# Nanobody mutations against a bacterial NUDIX hydrolase

The target is a bacterial NUDIX hydrolase, or possibly one domain of it.

Target sequence: MHDYPYHIVAVMGVVTNSEGRILLVKTERRGWEPLGGQVEAGENLIEALQREILEESGCTVTVDKLVGVYSNPAPPPKLIFAFSCSHAAGEPQPSHETSDAGWFTPEEALQMVVHQPQHVRLRDVLSHNESIIYRSYTTNPYQVLYEKRF

Starting nanobody sequence: QVQLVESGGGSVQAGGSLRLSCAASGNTNGVIGVGWFRQAPGKEREGVAALPIASGKTYYADSVKGRFTVSLDNAKNTVYLQMNSLKPEDTALYYCAASERPAKGKYLEASSYDYWGQGTQVTVSA

This is the structural model for those sequences.
Amino acid sequence: MHDYPYHIVAVMGVVTNSEGRILLVKTERRGWEPLGGQVEAGENLIEALQREILEESGCTVTVDKLVGVYSNPAPPPKLIFAFSCSHAAGEPQPSHETSDAGWFTPEEALQMVVHQPQHVRLRDVLSHNESIIYRSYTTNPYQVLYEKRF
Amino acid sequence: QVQLVESGGGSVQAGGSLRLSCAASGNTNGVIGVGWFRQAPGKEREGVAALPIASGKTYYADSVKGRFTVSLDNAKNTVYLQMNSLKPEDTALYYCAASERPAKGKYLEASSYDYWGQGTQVTVSA
């Protein structure tokens, strides 16, 4: 058996309700952030995103569009897929991993998400048109290595 | 909870410079904005400088623009206020402030901030 190179595969969702507000959760590690997490064996990206959103906030969603693909090649390497989502049911509530959850206007959300990679992904989803963005980046410091729209 | 401790205050002659520091501790991961305020005797606390963390854009009171610079060192959880070309009118107790709430464009208003330090005195003599 060959050992294949691996990336951590993760998903992120920007969830909007009927009033145009954005769902955020608060974590100890990063403060306020959009919902998401790692993709587990046996689930596809959509399943992972819906599971993570439910676990973190108690909400169910429809996943609308793939907005961007984000590659951090530095160890541990990550490949992140960001989606726009629509709230379907459930009231936001904290979970085992989150200390708070709630609805915020887009302007509020852009002030509250301060972790740079998440901030720019949130901005990409909020400004999304028809093209899909690909961005490769690093952290510590945050730097864009390559960016293209498809 | 976030704790803020200012330092670097002191006495200086007009035209001089001081750099204030504000060390943040506790659970700082929820902080989305930082700022500096000042209060002269008999006056209300007024905003001096602000730095919303997500945008990194800085805001200043008109009376200090071009003379004061706010900055943040994330690695040290420390906010700085570099004060140049100091005037006697800058004499005040200076406070560091932090917010976990959006400011809605009111970055220099005290009501936008949740946590406050005890203050450090700056005295500028003629």
């Amino acid at each position: 058996m060959h050992d294949y190179p691996y990336h951590i595969v993760a998903v992120m969702g920007v969830v909007t309700n009927s009033e145009g507000r954005i769902l955020l959760v608060k974590t100890e590690r990063r403060g306020w952030e959009p919902l998401g997490g790692q993709v587990e064996a046996g689930e596809n990206l959509i399943e992972a995103l819906q599971r993570e959103i439910l676990e973190e906030s108690g909400c169910t969603v429809t996943v609308d569009k793939l907005v961007g693909v984000y590659s951090n090649p530095a160890p541990p390497p990550k490949l992140i897929f960001a989606f726009s989502c629509s709230h379907a049911a459930g009231e936001p509530q904290p979970s085992h991993e989150t200390s708070d959850a709630g609805w915020f206007t887009p302007e509020e959300a852009l002030q509250m998400v301060v972790h740079q990679p998440q901030h720019v992904r949130l901005r990409d989803v909020l400004s999304h048109n028809e093209s899909i963005i690909y961005r490769s980046y690093t952290t510590n410091p945050y730097q864009v290595l390559y960016e293209k729209r498809f | 909870q976030v704790q803020l401790v200012e330092s670097g205050g002191g006495s200086v002659q007009a035209g001089g410079s001081l750099r204030l520091s504000c060390a943040a501790s506790g659970n700082t991961n929820g902080v989305i904005g930082v700022g500096w305020f000042r209060q002269a005797p008999g006056k209300e606390r007024e905003g001096v400088a602000a730095l919303p963390i997500a945008s990194g854009k800085t805001y200043y009171a008109d009376s200090v623009k071009g003379r004061f610079t706010v900055s943040l060192d994330n690695a040290k959880n420390t906010v700085y206020l570099q004060m140049n070309s100091l005037k006697p009118e800058d004499t005040a107790l200076y406070y560091c402030a932090a917010s976990e709430r959006p400011a809605k464009g009111k970055y220099l208003e005290a009501s936008s901030y949740d946590y406050w330090g005890q203050g450090t005195q700056v005295t500028v003599s003629a």

The target's site has two parts: a charged strand and loop carrying K26, E28 and R29, and a helix carrying E108, Q111 and M112, with V114 just beyond. Numbering is sequential along each chain, not by an antibody scheme.

All structures and binding effects here are computational predictions, not measurements. Each step mutates the reference, meaning the best nanobody so far.

## Step 1: N27Q and I32L

What is the net effect on binding of N27Q with I32L? A predicted loss.

In the nanobody's CDR1, N27 hydrogen-bonds to target E28, and I32 packs against target M112 and V114. Both replacements keep the chemistry but change reach or branching, so shape may matter. The variant has no reliable pose, leaving its contacts unknown.

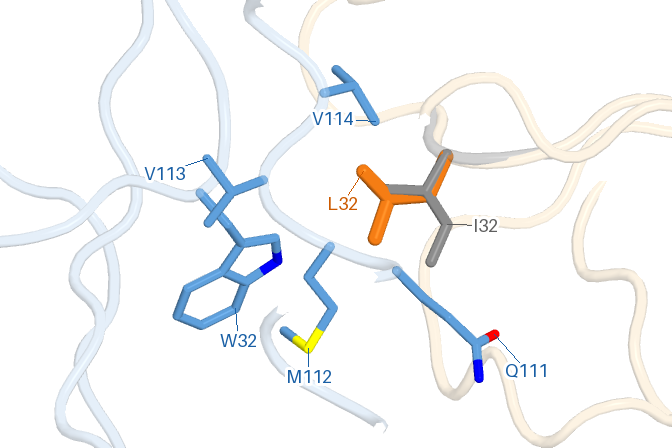
I32L overlaid on the earlier pose near target M112 and V114, with the old side chain gray, the new one orange and target residues blue. Only one of the repeated predictions is pictured each time, with dashes for its possible hydrogen bonds; the text follows the consensus of the predictions, so the two can differ.

## Step 2: G30S and E100P

Do G30S and E100P do anything to binding? Yes, they are predicted to weaken it.

G30 in CDR1 only grazes target K26 and G31, while E100 in CDR3 forms a salt bridge with that lysine. Proline removes the charge and constrains the backbone, a plausible cost, though the variant cannot be placed with confidence.

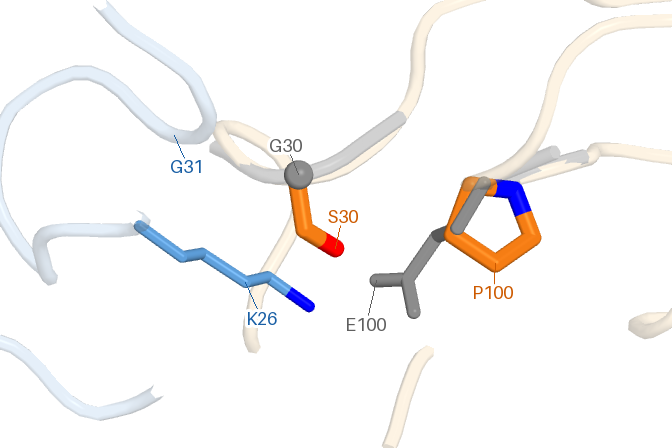
E100P and G30S overlaid on the earlier pose, with target K26 and G31.

## Step 3: N29S and I32P

Does the N29S/I32P variant bind more tightly than the reference? No, predicted binding is weaker.

N29 in CDR1 rests against target E28 and R29 and hydrogen-bonds to their backbone. Serine may be too short for this, and proline may fit target M112 and V114 less well than I32 does. No dependable pose confirms either idea.

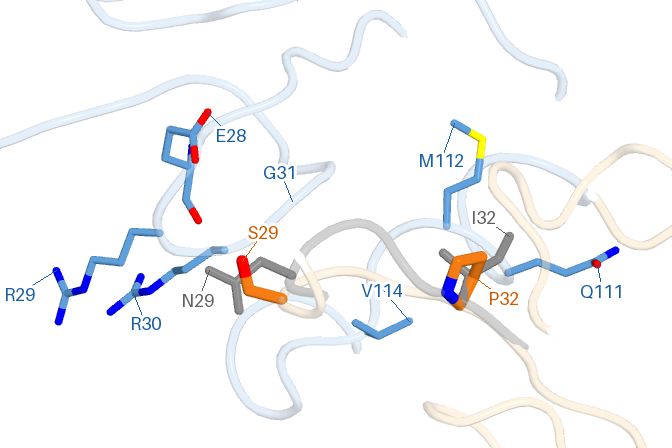
N29S and I32P overlaid on the earlier pose, with target E28, R29, M112 and V114.

## Step 4: N27H and P102H

What do N27H and P102H mean for binding overall? A net loss is expected.

P102 in CDR3 lies against target E108 and M112. Histidine replaces its compact ring with a larger, polar one, and also replaces the N27 amide that bonds to target E28. The pose is uncertain, and either mutation could be responsible.

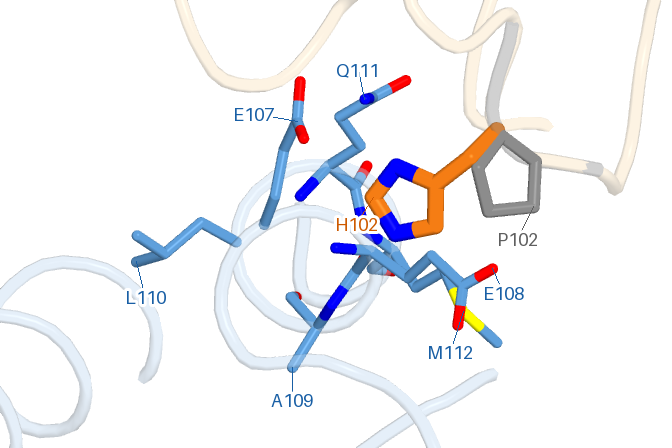
P102H overlaid on the earlier pose, near target E108, Q111 and M112.

## Step 5: A54F and A103I

Do A54F and A103I affect binding at all? Yes, the modelled binding weakens.

A54 in CDR2 nestles against target Q111 and V114, and the backbone of A103 in CDR3 hydrogen-bonds to Q111. Bulkier side chains may crowd these close approaches, although no clear pose emerges.

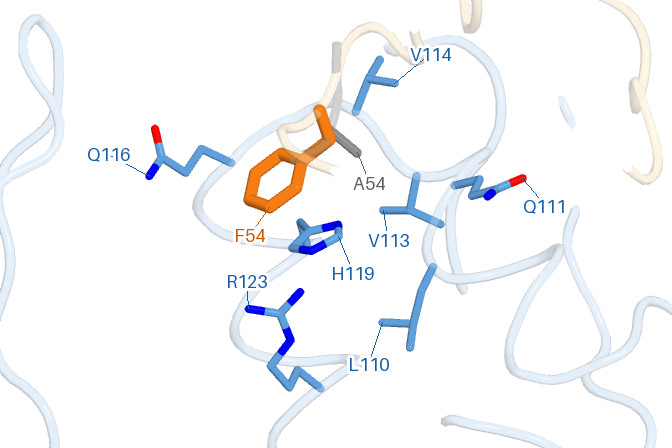
A54F near target Q111, V113 and V114.

## Step 6: G33I and S99A

Is binding tighter with G33I and S99A? No, it is predicted to be weaker.

Neither G33 in CDR1 nor S99 in CDR3 steadily touches the target, and the variant's placement is unresolved, so contacts do not explain this. Added bulk or a lost hydroxyl might disturb the nanobody's own loops.

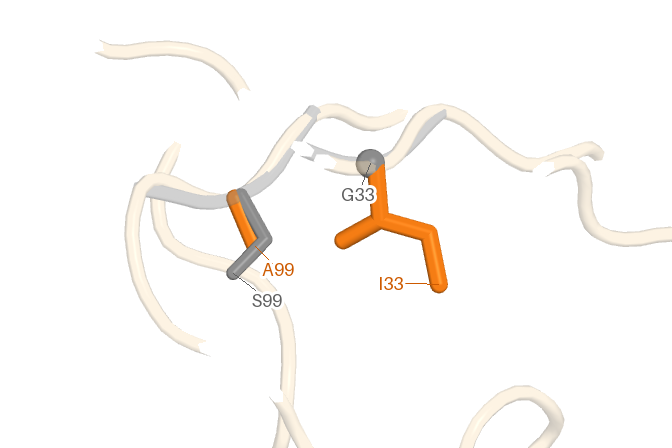
G33I and S99A overlaid on the earlier pose, with no target residue close enough to draw.

## Step 7: I32A and P102I

What is the net effect of I32A with P102I? A computed loss in binding.

Nanobody I32 and P102 both pack against target M112. Alanine offers less nonpolar surface, and isoleucine lacks proline's backbone constraint. Their shared patch may suffer, but there is no trustworthy pose to show it.

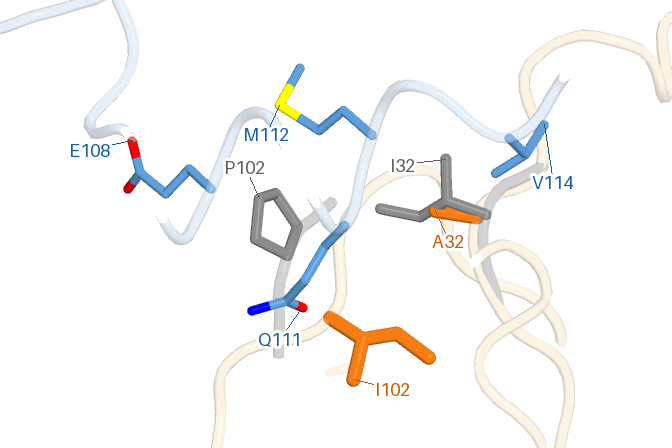
P102I and I32A overlaid on the earlier pose, with target E108, Q111, M112 and V114.

## Step 8: N29H and G30S

Do N29H and G30S change binding? Yes, they are expected to weaken it.

Histidine's ring may not reproduce the bonds from N29 to the backbone of target E28 and R29. Serine adds a small side chain where G30 makes little contact. With the pose in doubt, their effects cannot be separated.

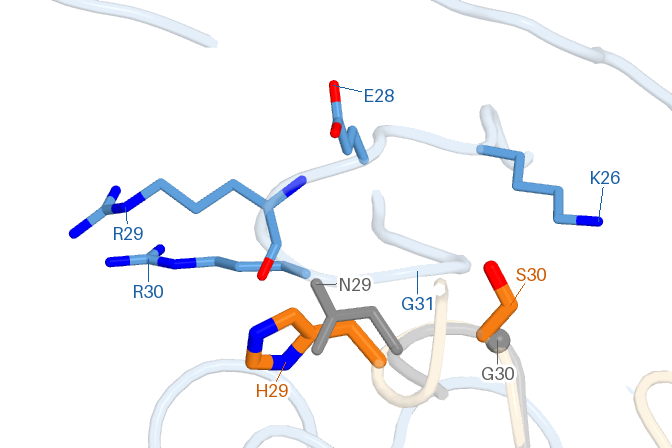
N29H and G30S near target K26, E28, R29 and G31.

## Step 9: N27R and K104Y

Does N27R/K104Y bind more tightly than the reference? No, its modelled binding is weaker.

Tyrosine gives up the salt bridge from K104 in CDR3 to target E108 and adds a broad ring. Arginine could in principle pair with target E28, but is much longer than N27. No convincing pose shows either residue settling in.

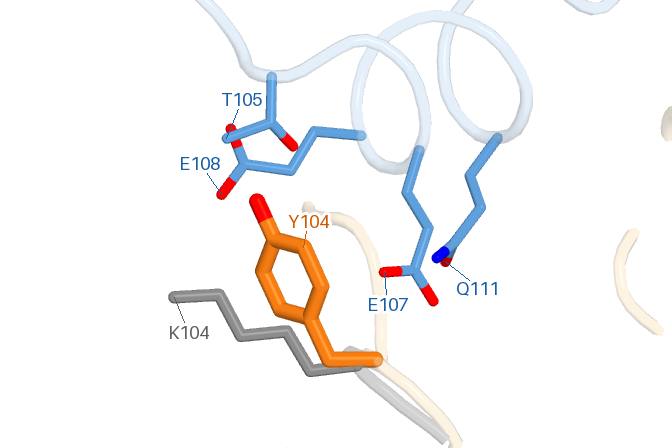
K104Y overlaid on the earlier pose, near target E107, E108 and Q111.

## Step 10: G30R and Y107F

How does binding fare with G30R and Y107F? No net effect is predicted, so the reference stays.

G30 only brushes target K26 and G31, and the nanobody's Y107, in CDR3, only brushes target Q111. Adding a charge and removing a hydroxyl may matter little at such marginal contacts, though this pose too is uncertain.

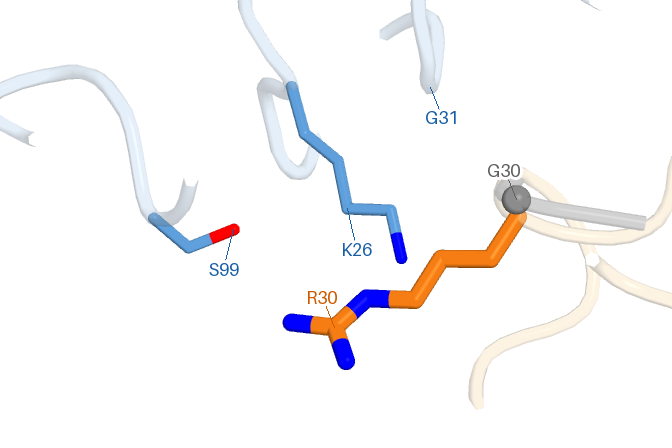
G30R near target K26, G31 and S99.

## Step 11: S55I and K104L

Do S55I and K104L do anything to binding? Yes, they greatly strengthen predicted binding, and this variant becomes the reference.

S55 in CDR2 has no steady contact, whereas I55 packs against target Q111. L104 trades the salt bridge for packing against target E107 and E108, and its backbone hydrogen-bonds to Q111. Nanobody Y107 also gains a hydrogen bond to Q111.

Glutamate and glutamine have nonpolar stems that aliphatic side chains can cover. The closer fit to the helix apparently outweighs the losses, which include N29's contacts with target R29 and E100's salt bridge to target K26. Neither mutation can take sole credit.

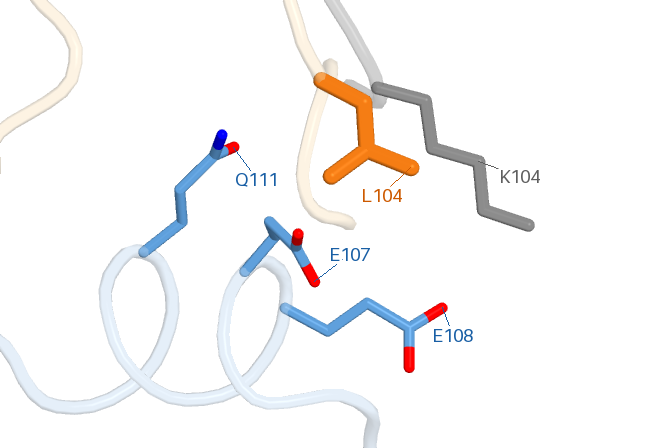
K104L beside target E107, E108 and Q111.

## Step 12: G56E and G105D

Is binding tighter with G56E and G105D? Yes, by prediction, and both carry forward into the new reference.

Neither E56 in CDR2 nor D105 in CDR3 steadily contacts the target, although G105 grazes target Q111 beforehand. Elsewhere, N27 gains a bond to the backbone of target E28, and N29 recovers its bond and packing with target R29. N29 stops packing on E28, and P102 on Q111. The benefit seems indirect, perhaps through loop shape or charge.

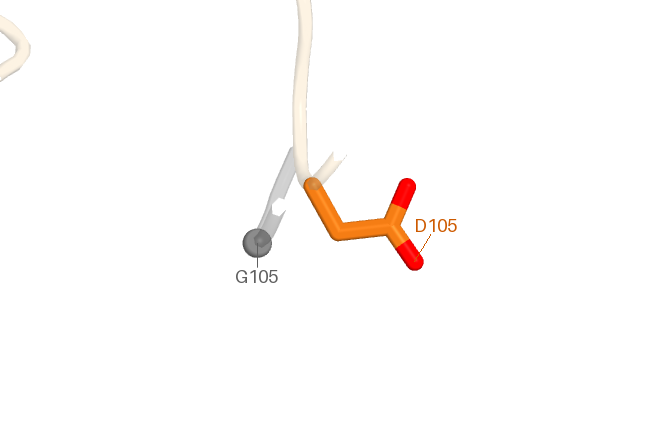
G105D, with no target residue close enough to draw.

## Step 13: G30D and I53Y

What is the net effect of G30D with I53Y? A large predicted loss in binding.

I53 in CDR2 packs against target V114, where tyrosine may be too bulky. Aspartate places a charge where G30 skims target G31. No credible pose is found, so the cause stays open.

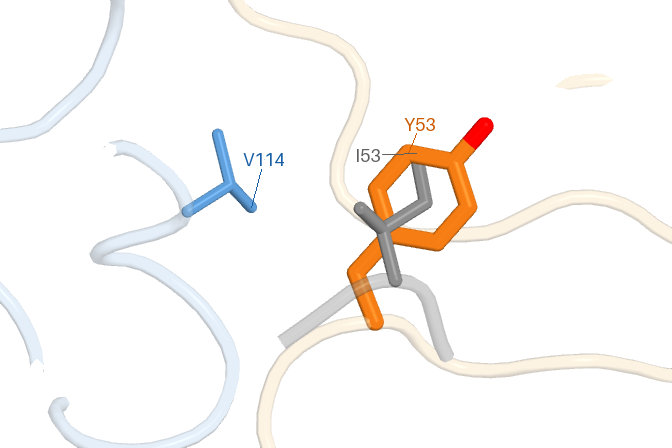
I53Y overlaid on the earlier pose, beside target V114.

## Step 14: G30S and P52A

Do G30S and P52A alter binding? Yes, they strengthen computed binding, giving a new reference.

S30 lightly touches target K26 and T27 as well as G31, while position 52 in CDR2 makes no steady contact before or after. I32 shifts its packing from target V114 to Q111, and N27 loses its bond to the backbone of target E28. These changes do not clearly explain the gain. G30S also appears in the losses of steps 2 and 8, so its partner and background probably matter.

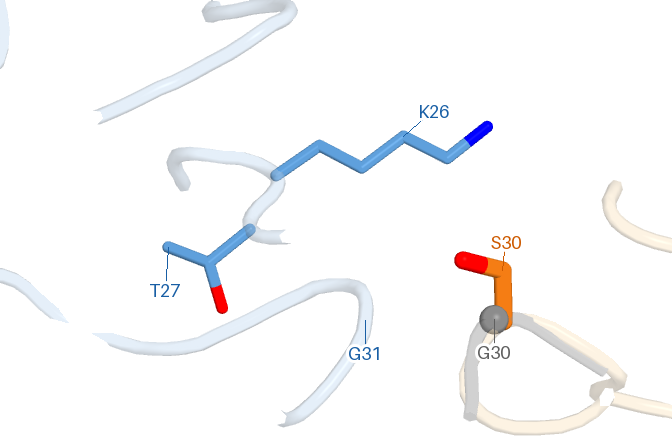
G30S near target K26, T27 and G31.

## Step 15: N27L and N29H

Does N27L/N29H bind more tightly than the reference? No, predicted binding is weaker.

L27 loses the faint contact N27 has with target E28. H29 still packs against target R30 and reaches H115, but loses the packing on R29 and the hydrogen bonds to the E28 and R29 backbone. Those bonds are the likeliest cost, consistent with steps 3 and 8.

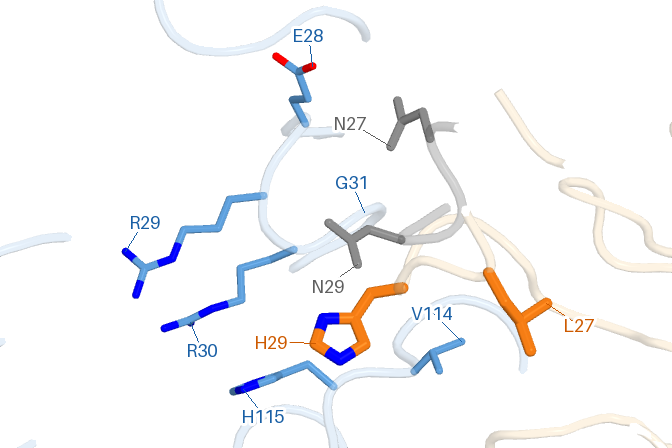
N29H and N27L near target E28, R29, R30 and H115.

## The resulting design

The best design comes from step 14 and carries G30S, P52A, S55I, G56E, K104L and G105D. It is predicted to bind far better than the start, with a confidently modelled interface that again includes the salt bridge from E100 to target K26.

Final sequence: QVQLVESGGGSVQAGGSLRLSCAASGNTNSVIGVGWFRQAPGKEREGVAALAIAIEKTYYADSVKGRFTVSLDNAKNTVYLQMNSLKPEDTALYYCAASERPALDKYLEASSYDYWGQGTQVTVSA

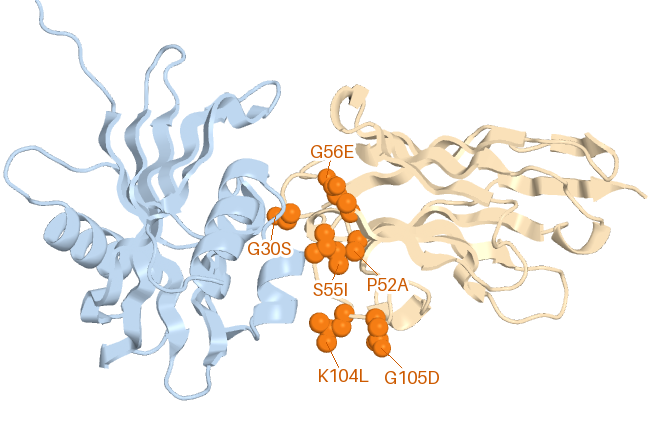
The final complex, with the target pale blue, the nanobody pale orange and side chains that differ from the start as orange spheres.

## What this target wants

The predictions favor surrounding target Q111. Nanobody I32, A54, I55 and Y107 pack against it, while Y107 and the backbones of A103 and L104 hydrogen-bond to it. Along this helix they favor aliphatic side chains: isoleucine at 32 and 55, proline at 102 against target E108 and M112, and leucine at 104 against target E107 and E108.

At the target's strand and loop, the favored partners are polar: asparagine at nanobody position 29 for the E28 and R29 backbone, and glutamate at 100 for K26.

The predictions discourage replacing nanobody N27, N29, I32 or P102, or adding bulk at 53, 54 or 103, since every such variant does worse. All mutations come in pairs, however, and most losing variants lack a reliable pose, so advice on any single position is an inference.